# Shaping a minibinder for a NigD-like beta sandwich

The surface this binder covers is a stretch of beta strands and flanking loops, where hydrophobic and aromatic side chains lie among charged ones. It belongs to a NigD-like C-terminal beta sandwich domain-containing protein from Prevotellaceae.

Target: MRIGTLLTVILLFISCHSEHYKTGDGKYSYLRSDFVEAHTSTVGVFDYVVTDDGDTLSMQPYMKVSWAQTPDSLYRCLLYYNHVNGYAEPVSARSVPVVACKKAADIDTVFMDKLTFESAWISRNRKYLNVGFSVKTGKDGTTDRTQRIGLVCDSIVNRTNGRKDMYLRIFHEQNGVPEYYSSKGYMSLPLQGTSEGTTIHLSANTYNGKVEKTVSY

Starting binder, 92 residues: MSKKLKKALKELKKLSEEKIDKLPLSEKEKKRAIKLLEYAADGGKKLLKFKYDPNDKDGGLYILEPDDDDDDGTHSDEELTEFVERLVKKNK

Folding the sequences together gives this model.
């Protein structure tokens, strides 16, 4: 059994992957992980989530998170939870950054330091392009340098049929941070305002050369 | 991940369904168990944390190092398996 049991759960939820082997999993509760928008009822307290499928699940119990300091707001996060009769019993939540896609011309230096590209997909409710990646990181004991990550838009090109091609790159600045081990991250790009039928071309500079991924909106 | 660690992580997932908070565990043990569940769900990699700086002209999404409390260092599959097995045995 590879990493695939956990990735399979994520892939089934995220990529519409339907051909997974099931050995009685339907009878047993197990920990789910989903990308959601979590709502704050008060500072640092999640009372419900909206899943990427568009379902609203109440949090039972309410979940305290120190990083969600704006009340009455939606926070993009990866929620680890047990799903019980239409509500979520939370175990933990990890913030997922929501990024703007900056035009390449507006950036002084577009850093293309190497990373590992893992995934890119449009959420089932069509609100986000999600991008999964890993970077190498670590401490050398004295530096306070930090890496940067993001998305850069090179161009949006109109086709003769009226549809668009959107060309994005993963921006990554290693900034001299040591490469001692790999850690995984996700970021979400809001798709509000993106034309129906747009083809998104995402590229990344990886340790094995340039990778290109195409996703249809 | 080793076969033994994958089996141990399945037992930990089962334990989480019974509410880790209700088990007779120290707060440190609960915190570590929750981190291991996240680790298992994430394919054996720790998740990064981020900081947004609205003053950065180039779009400042900064990657933070994991908290020291979150990073017990790199543990072997055997060490992680042993911790999980002790946790499971402790909660008969």

Every structure and outcome here is computed, with nothing measured in a laboratory. Each candidate is made from the template, meaning the best design so far. Substitutions always refer to the binder.

## Candidate 1

Q: Is predicted binding enhanced by E38Y/K57D?

A: No, diminished, so the template stays. Binder E38, in helix 3, lies against target Y80, hydrogen-bonds to S92 and forms a salt bridge with R94, while binder K57 makes a backbone hydrogen bond to target K102. Tyrosine cannot supply that charge pair, but this candidate has no reliable pose to confirm a cause.

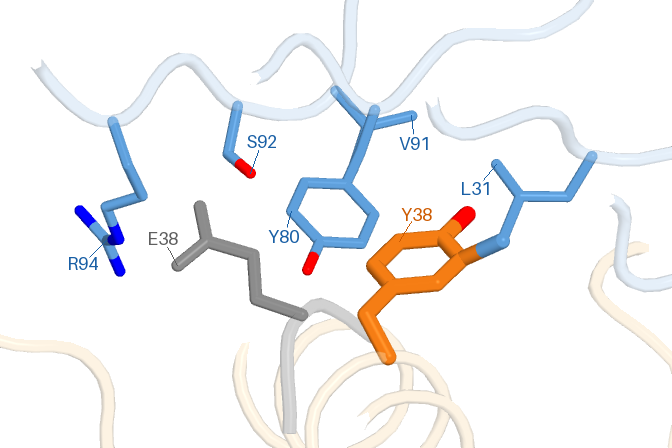
E38Y near target Y80, S92 and R94, with the old side chain gray, the new one orange and target residues blue. These views use one predicted model apiece and draw its polar contacts as dashes; the discussion ignores those that don't recur across predictions.

## Candidate 2

Q: After E65P, is the binder expected to bind more or less avidly?

A: More avidly, it seems, and this becomes the template. The loop glutamate's hydrogen bonds to target T137 and Y181 go, and proline only grazes R145 and T146. The pose shifts, bringing binder Y62 against target T146 and binder P66 against target G138. Proline may help by restricting the loop's shape.

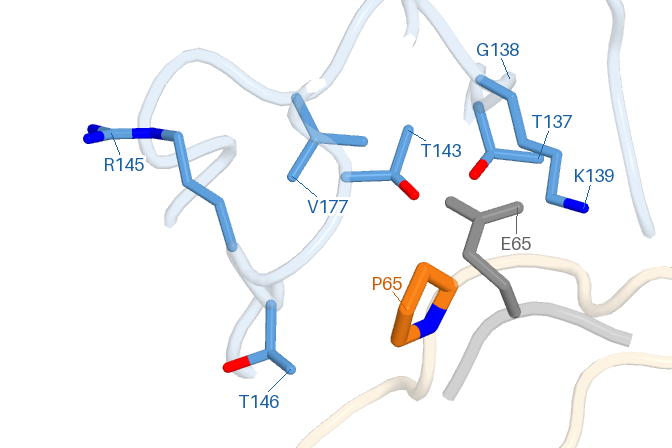
E65P among target T137, K139, R145 and T146.

## Candidate 3

Q: Is K10F/E38V/P65Y predicted to bind worse?

A: Yes, worse. Binder V38 still touches target Y80 but cannot make the polar bonds to S92 and R94, a plausible cost. Binder Y65 reaches target G138, K139 and V177, yet the pose shifts and the packing gained with proline disappears. Position 10 has no stable contact either way.

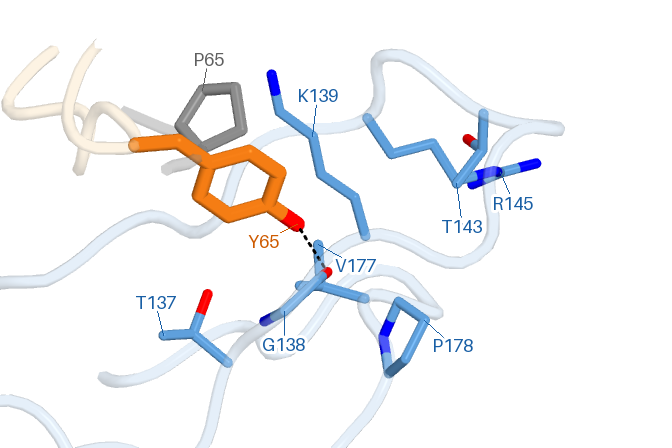
P65Y beside target G138, K139 and V177.

## Candidate 4

Q: Does K45Q/D58Q enhance modelled binding?

A: No, it is essentially unaltered, and neither is kept. Loop position 45 loses its salt bridge to target E118 and hydrogen bond to S134. Position 58 sheds a negative charge near target D108. These effects may cancel, or both may be small.

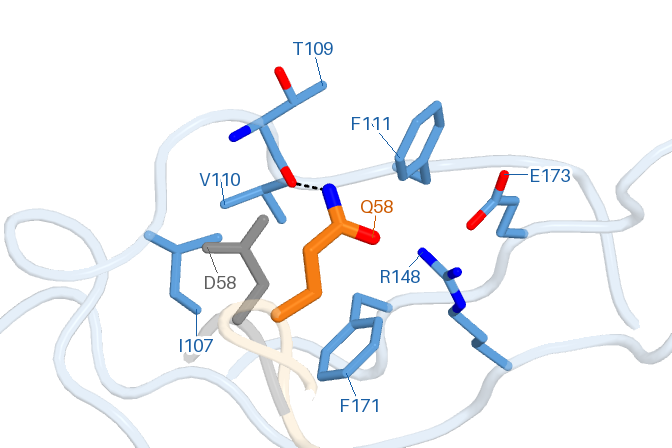
D58Q near target I107, T109 and R148.

## Candidate 5

Q: With K35R, is predicted binding more or less avid?

A: More avid, and R35 joins the template. This helix 3 residue now approaches target R94, a like charge, which does not explain the gain. New contacts elsewhere may contribute: binder K14, L15 and S16 meet target Y30, N82 and E89, respectively.

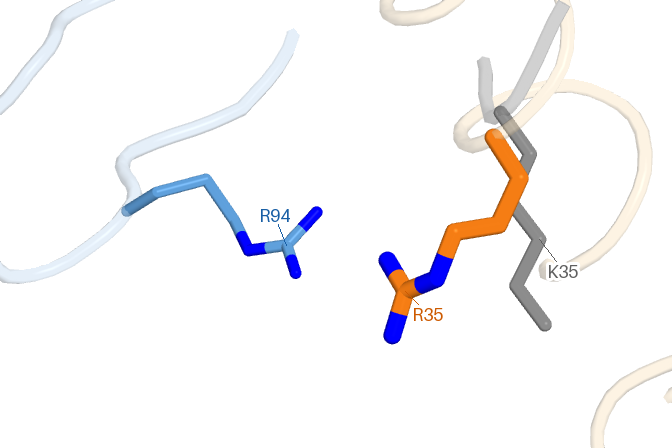
K35R with target R94.

## Candidate 6

Q: Is E38R/K46V expected to bind worse?

A: Yes, worse. Arginine replaces the salt bridge to target R94 with a probable repulsion, and the S92 hydrogen bond goes. The pose shifts, and the backbone at binder position 46 bonds to target S183 instead of K184.

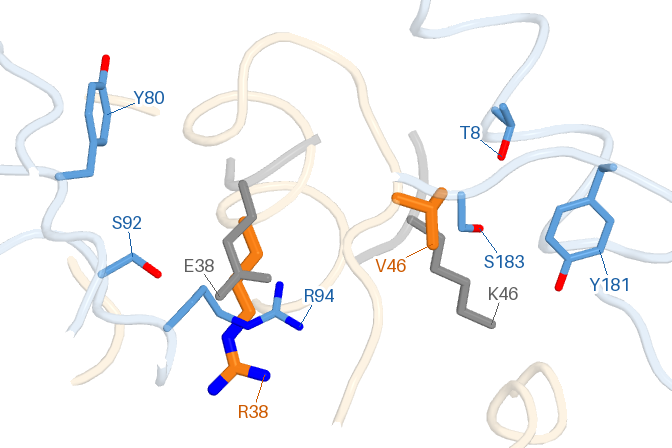
E38R/K46V with target Y80, S92, R94 and S183.

## Candidate 7

Q: Is computed binding enhanced by K13Q/K46F?

A: Yes, enhanced, and both carry forward. In helix 1, lysine only brushes target Y30 and L31, whereas glutamine rests against both and hydrogen-bonds to the L31 backbone. Binder F46 keeps the backbone bond to target K184. The neutral amide may fit better, though neither substitution is tested alone.

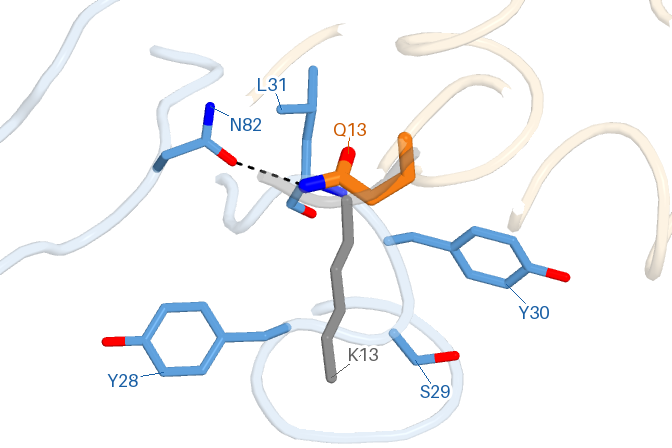
K13Q beside target S29, Y30 and L31.

## Candidate 8

Q: After M1W/E38Y/L47Q, is modelled binding more or less avid?

A: Far less avid. Binder Y38 touches target S92 and R94 without glutamate's polar bonds. Binder L47 nestles among target Y80, R94 and K184, but glutamine retains only R94 in the shifted pose. Both losses probably matter, while position 1 makes no lasting contact.

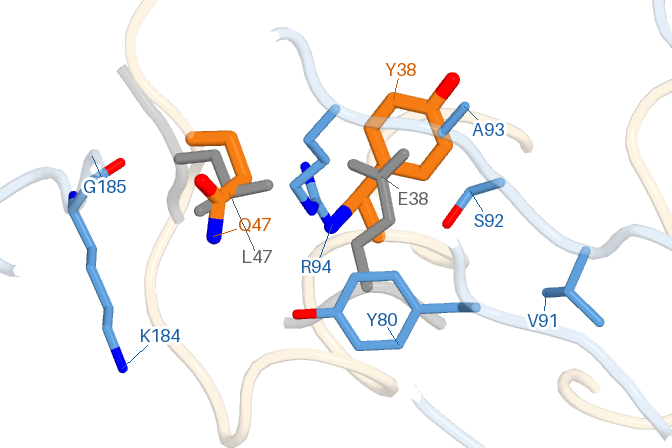
E38Y/L47Q near target Y80, S92, R94 and K184.

## Candidate 9

Q: Is D68E/T74G/L80H predicted to bind worse?

A: No, better, and all three enter the template. The contacts do not show why. Loop position 68 loses its salt bridge with target K139, position 74 loosens its contact with target Y181, and position 80, in helix 4, stays outside the interface.

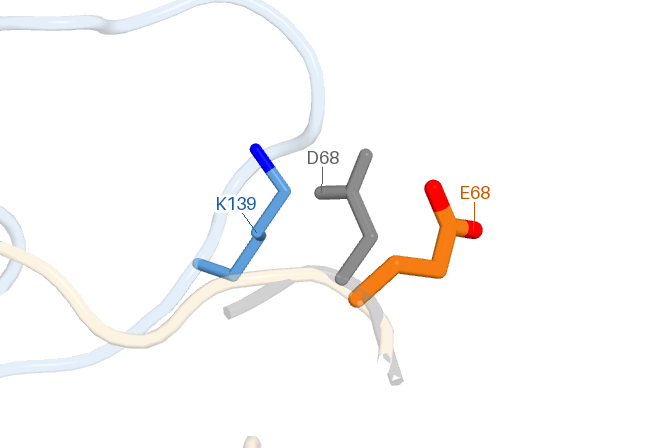
D68E with target K139.

## Candidate 10

Q: Does E38D enhance predicted binding?

A: No, it diminishes it. Aspartate preserves the interactions with target Y80, S92 and R94, but the pose shifts, and binder D42 and D71 lose hydrogen bonds to target K184 and Y181, respectively. The shorter side chain may force the binder to move, suggesting that reach matters alongside charge.

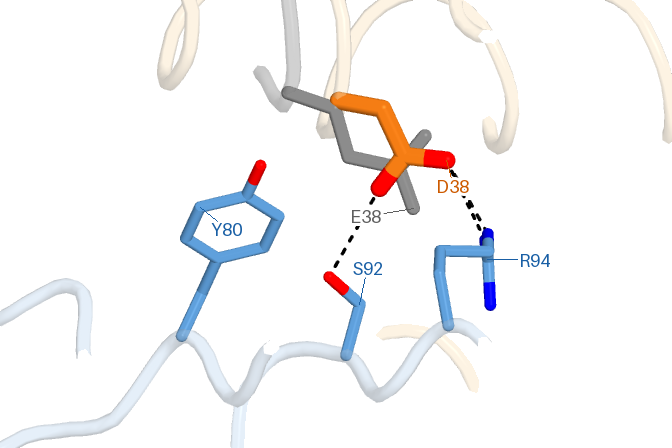
E38D with target Y80, S92 and R94.

## Candidate 11

Q: After H75K/L87V, is the binder expected to hold on more or less avidly?

A: More avidly, it seems, and both are kept. Neither loop position 75 nor helix 4 position 87 steadily touches the target, before or after. Binder E17 and E18 gain contacts with target V91 and P61, respectively, so the benefit may be indirect.

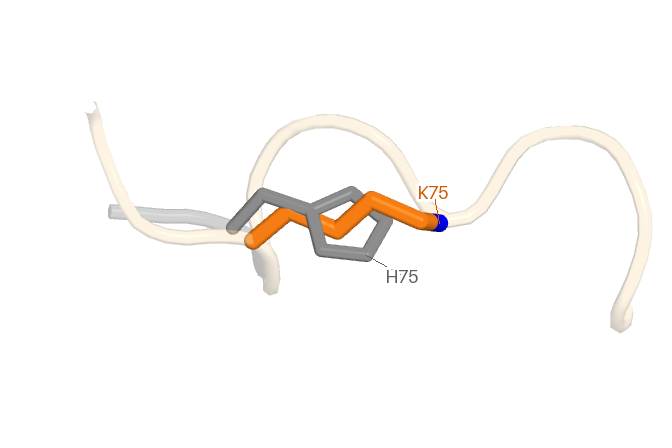
H75K, with no target residue near enough to draw.

## Candidate 12

Q: Is L37P/D42T/L64M modelled to bind worse?

A: Yes, far worse. Binder position 37 leaves target V91, position 42 leaves Y80 and K184, and position 64 loses its faint touch on T146. The pose shifts, and binder E38 loses its bond to target S92. Proline, lacking a backbone amide hydrogen, may disrupt helix 3.

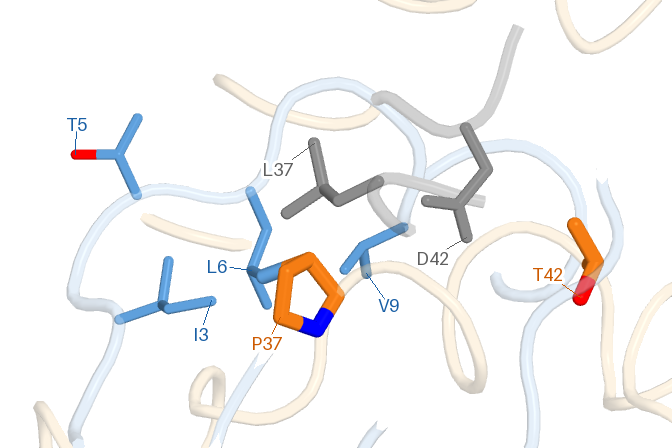
L37P/D42T, with the old binder overlaid on the new pose, near target I3, T5, L6 and V9.

## Candidate 13

Q: Is predicted binding enhanced by L37I/G43D?

A: No, essentially unaltered, and the template stands. Isoleucine meets target V91 as leucine does, consistent with their similar size and hydrophobicity. Loop position 43 gives up only a glancing contact with target Y28.

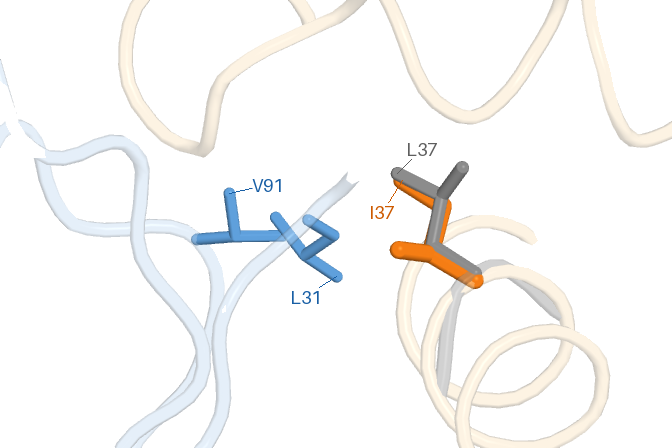
L37I beside target L31 and V91.

## Candidate 14

Q: With P65E/G74T, is computed binding more or less avid?

A: Less avid. Both substitutions restore starting residues. Binder P65 rests on target D144 and R145, whereas glutamate only skims T146, which binder Y62 now leaves. Binder T74 regains target Y181. The result agrees with the preference for proline in candidate 2, though threonine may also contribute.

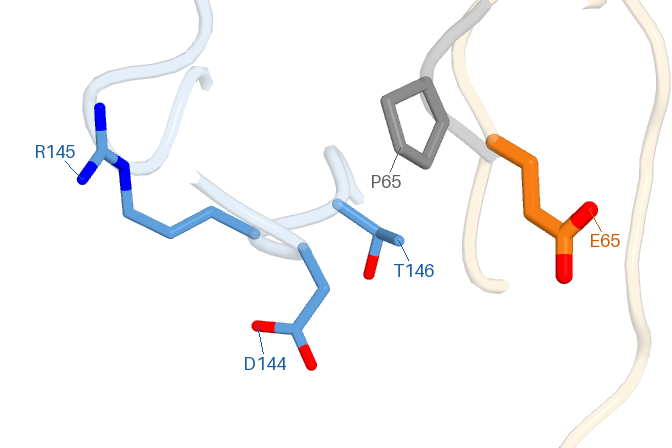
P65E near target D144, R145 and T146.

## Candidate 15

Q: Is D67S expected to bind worse?

A: No, about equally, and it is not adopted. Both loop residues scarcely reach target K139, so this negative charge probably adds little.

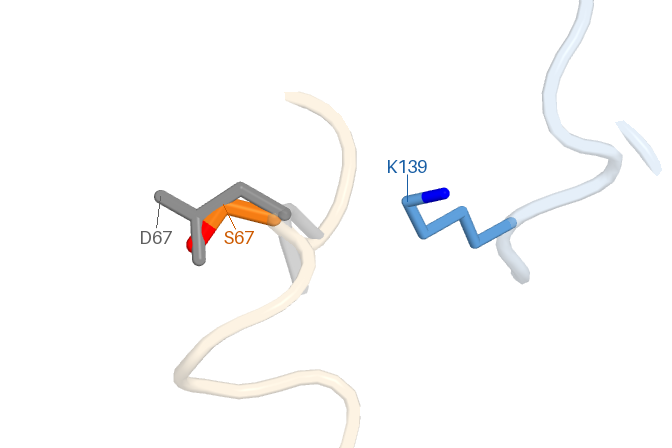
D67S with target K139.

## Candidate 16

Q: Does Q13K/F46L/L47F enhance modelled binding?

A: No, it greatly diminishes it. Binder position 13 loses the hydrogen bonds it makes in this template, to target S29 and the Y30 backbone. Position 46 keeps its backbone bond. Binder F47 adds contacts with target L78 and Y186, yet binder E17, E18 and E38 each lose a contact. The ring may be too bulky, but its effect is not isolated.

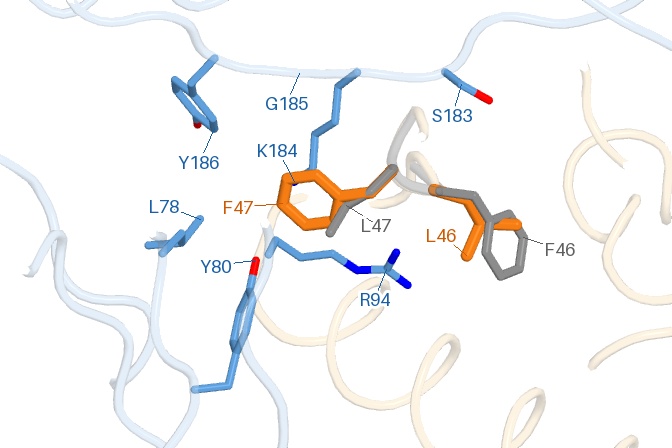
F46L/L47F among target L78, Y80, R94, K184 and Y186.

## Candidate 17

Q: After K6E/G73K, is predicted binding more or less avid?

A: Less avid. Position 6, in helix 1, touches target Y28 with either charge. Binder K73 settles against target Y181, which glycine hardly reaches, while binder D71 loses its hydrogen bond and packing there. Lysine may be displacing a better partner.

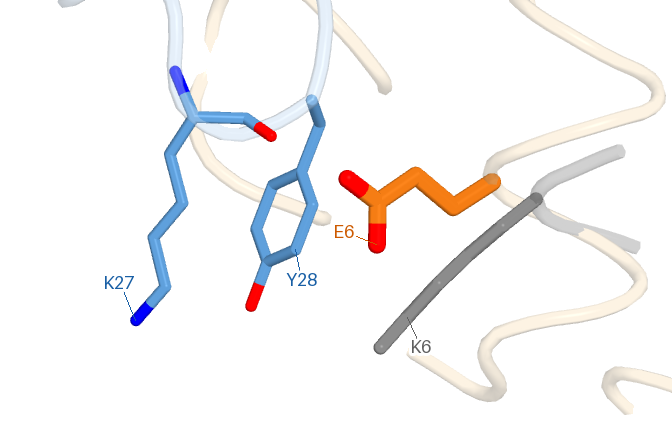
K6E beside target K27 and Y28.

## The resulting design

The best design is candidate 11, predicted to bind far better than the start. It carries K13Q/K35R/K46F/E65P/D68E/T74G/H75K/L80H/L87V.

Final binder: MSKKLKKALKELQKLSEEKIDKLPLSEKEKKRAIRLLEYAADGGKFLLKFKYDPNDKDGGLYILPPDEDDDDGGKSDEEHTEFVERVVKKNK

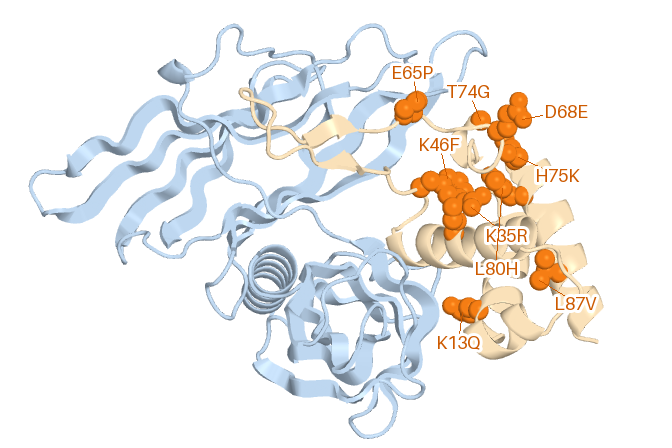
The final complex, with the target pale blue, the binder pale orange and side chains that differ from the start as orange spheres.

## What this target wants

The modelled interface rests on binder L48, F50, L61 and I63, which cover a hydrophobic patch including target P97, F133, V135 and I149. Backbone hydrogen bonds to target Q147, I149 and K184 accompany this packing. These four binder residues are never varied, so their importance is inferred from structure.

The predictions favor glutamate at binder position 38, with the charge and reach for target S92 and R94, and proline at 65. They also favor arginine at 35, for unclear reasons. Evidence from combined substitutions supports glutamine at 13, leucine or isoleucine at 37, aspartate at 42 and leucine at 47. Positions 45, 58 and 67 appear more tolerant.

The predictions argue against shortening, neutralizing or reversing the acid at 38. With less certainty, they disfavor proline in helix 3, a polar or bulkier residue at 47, and crowding binder D71 away from target Y181.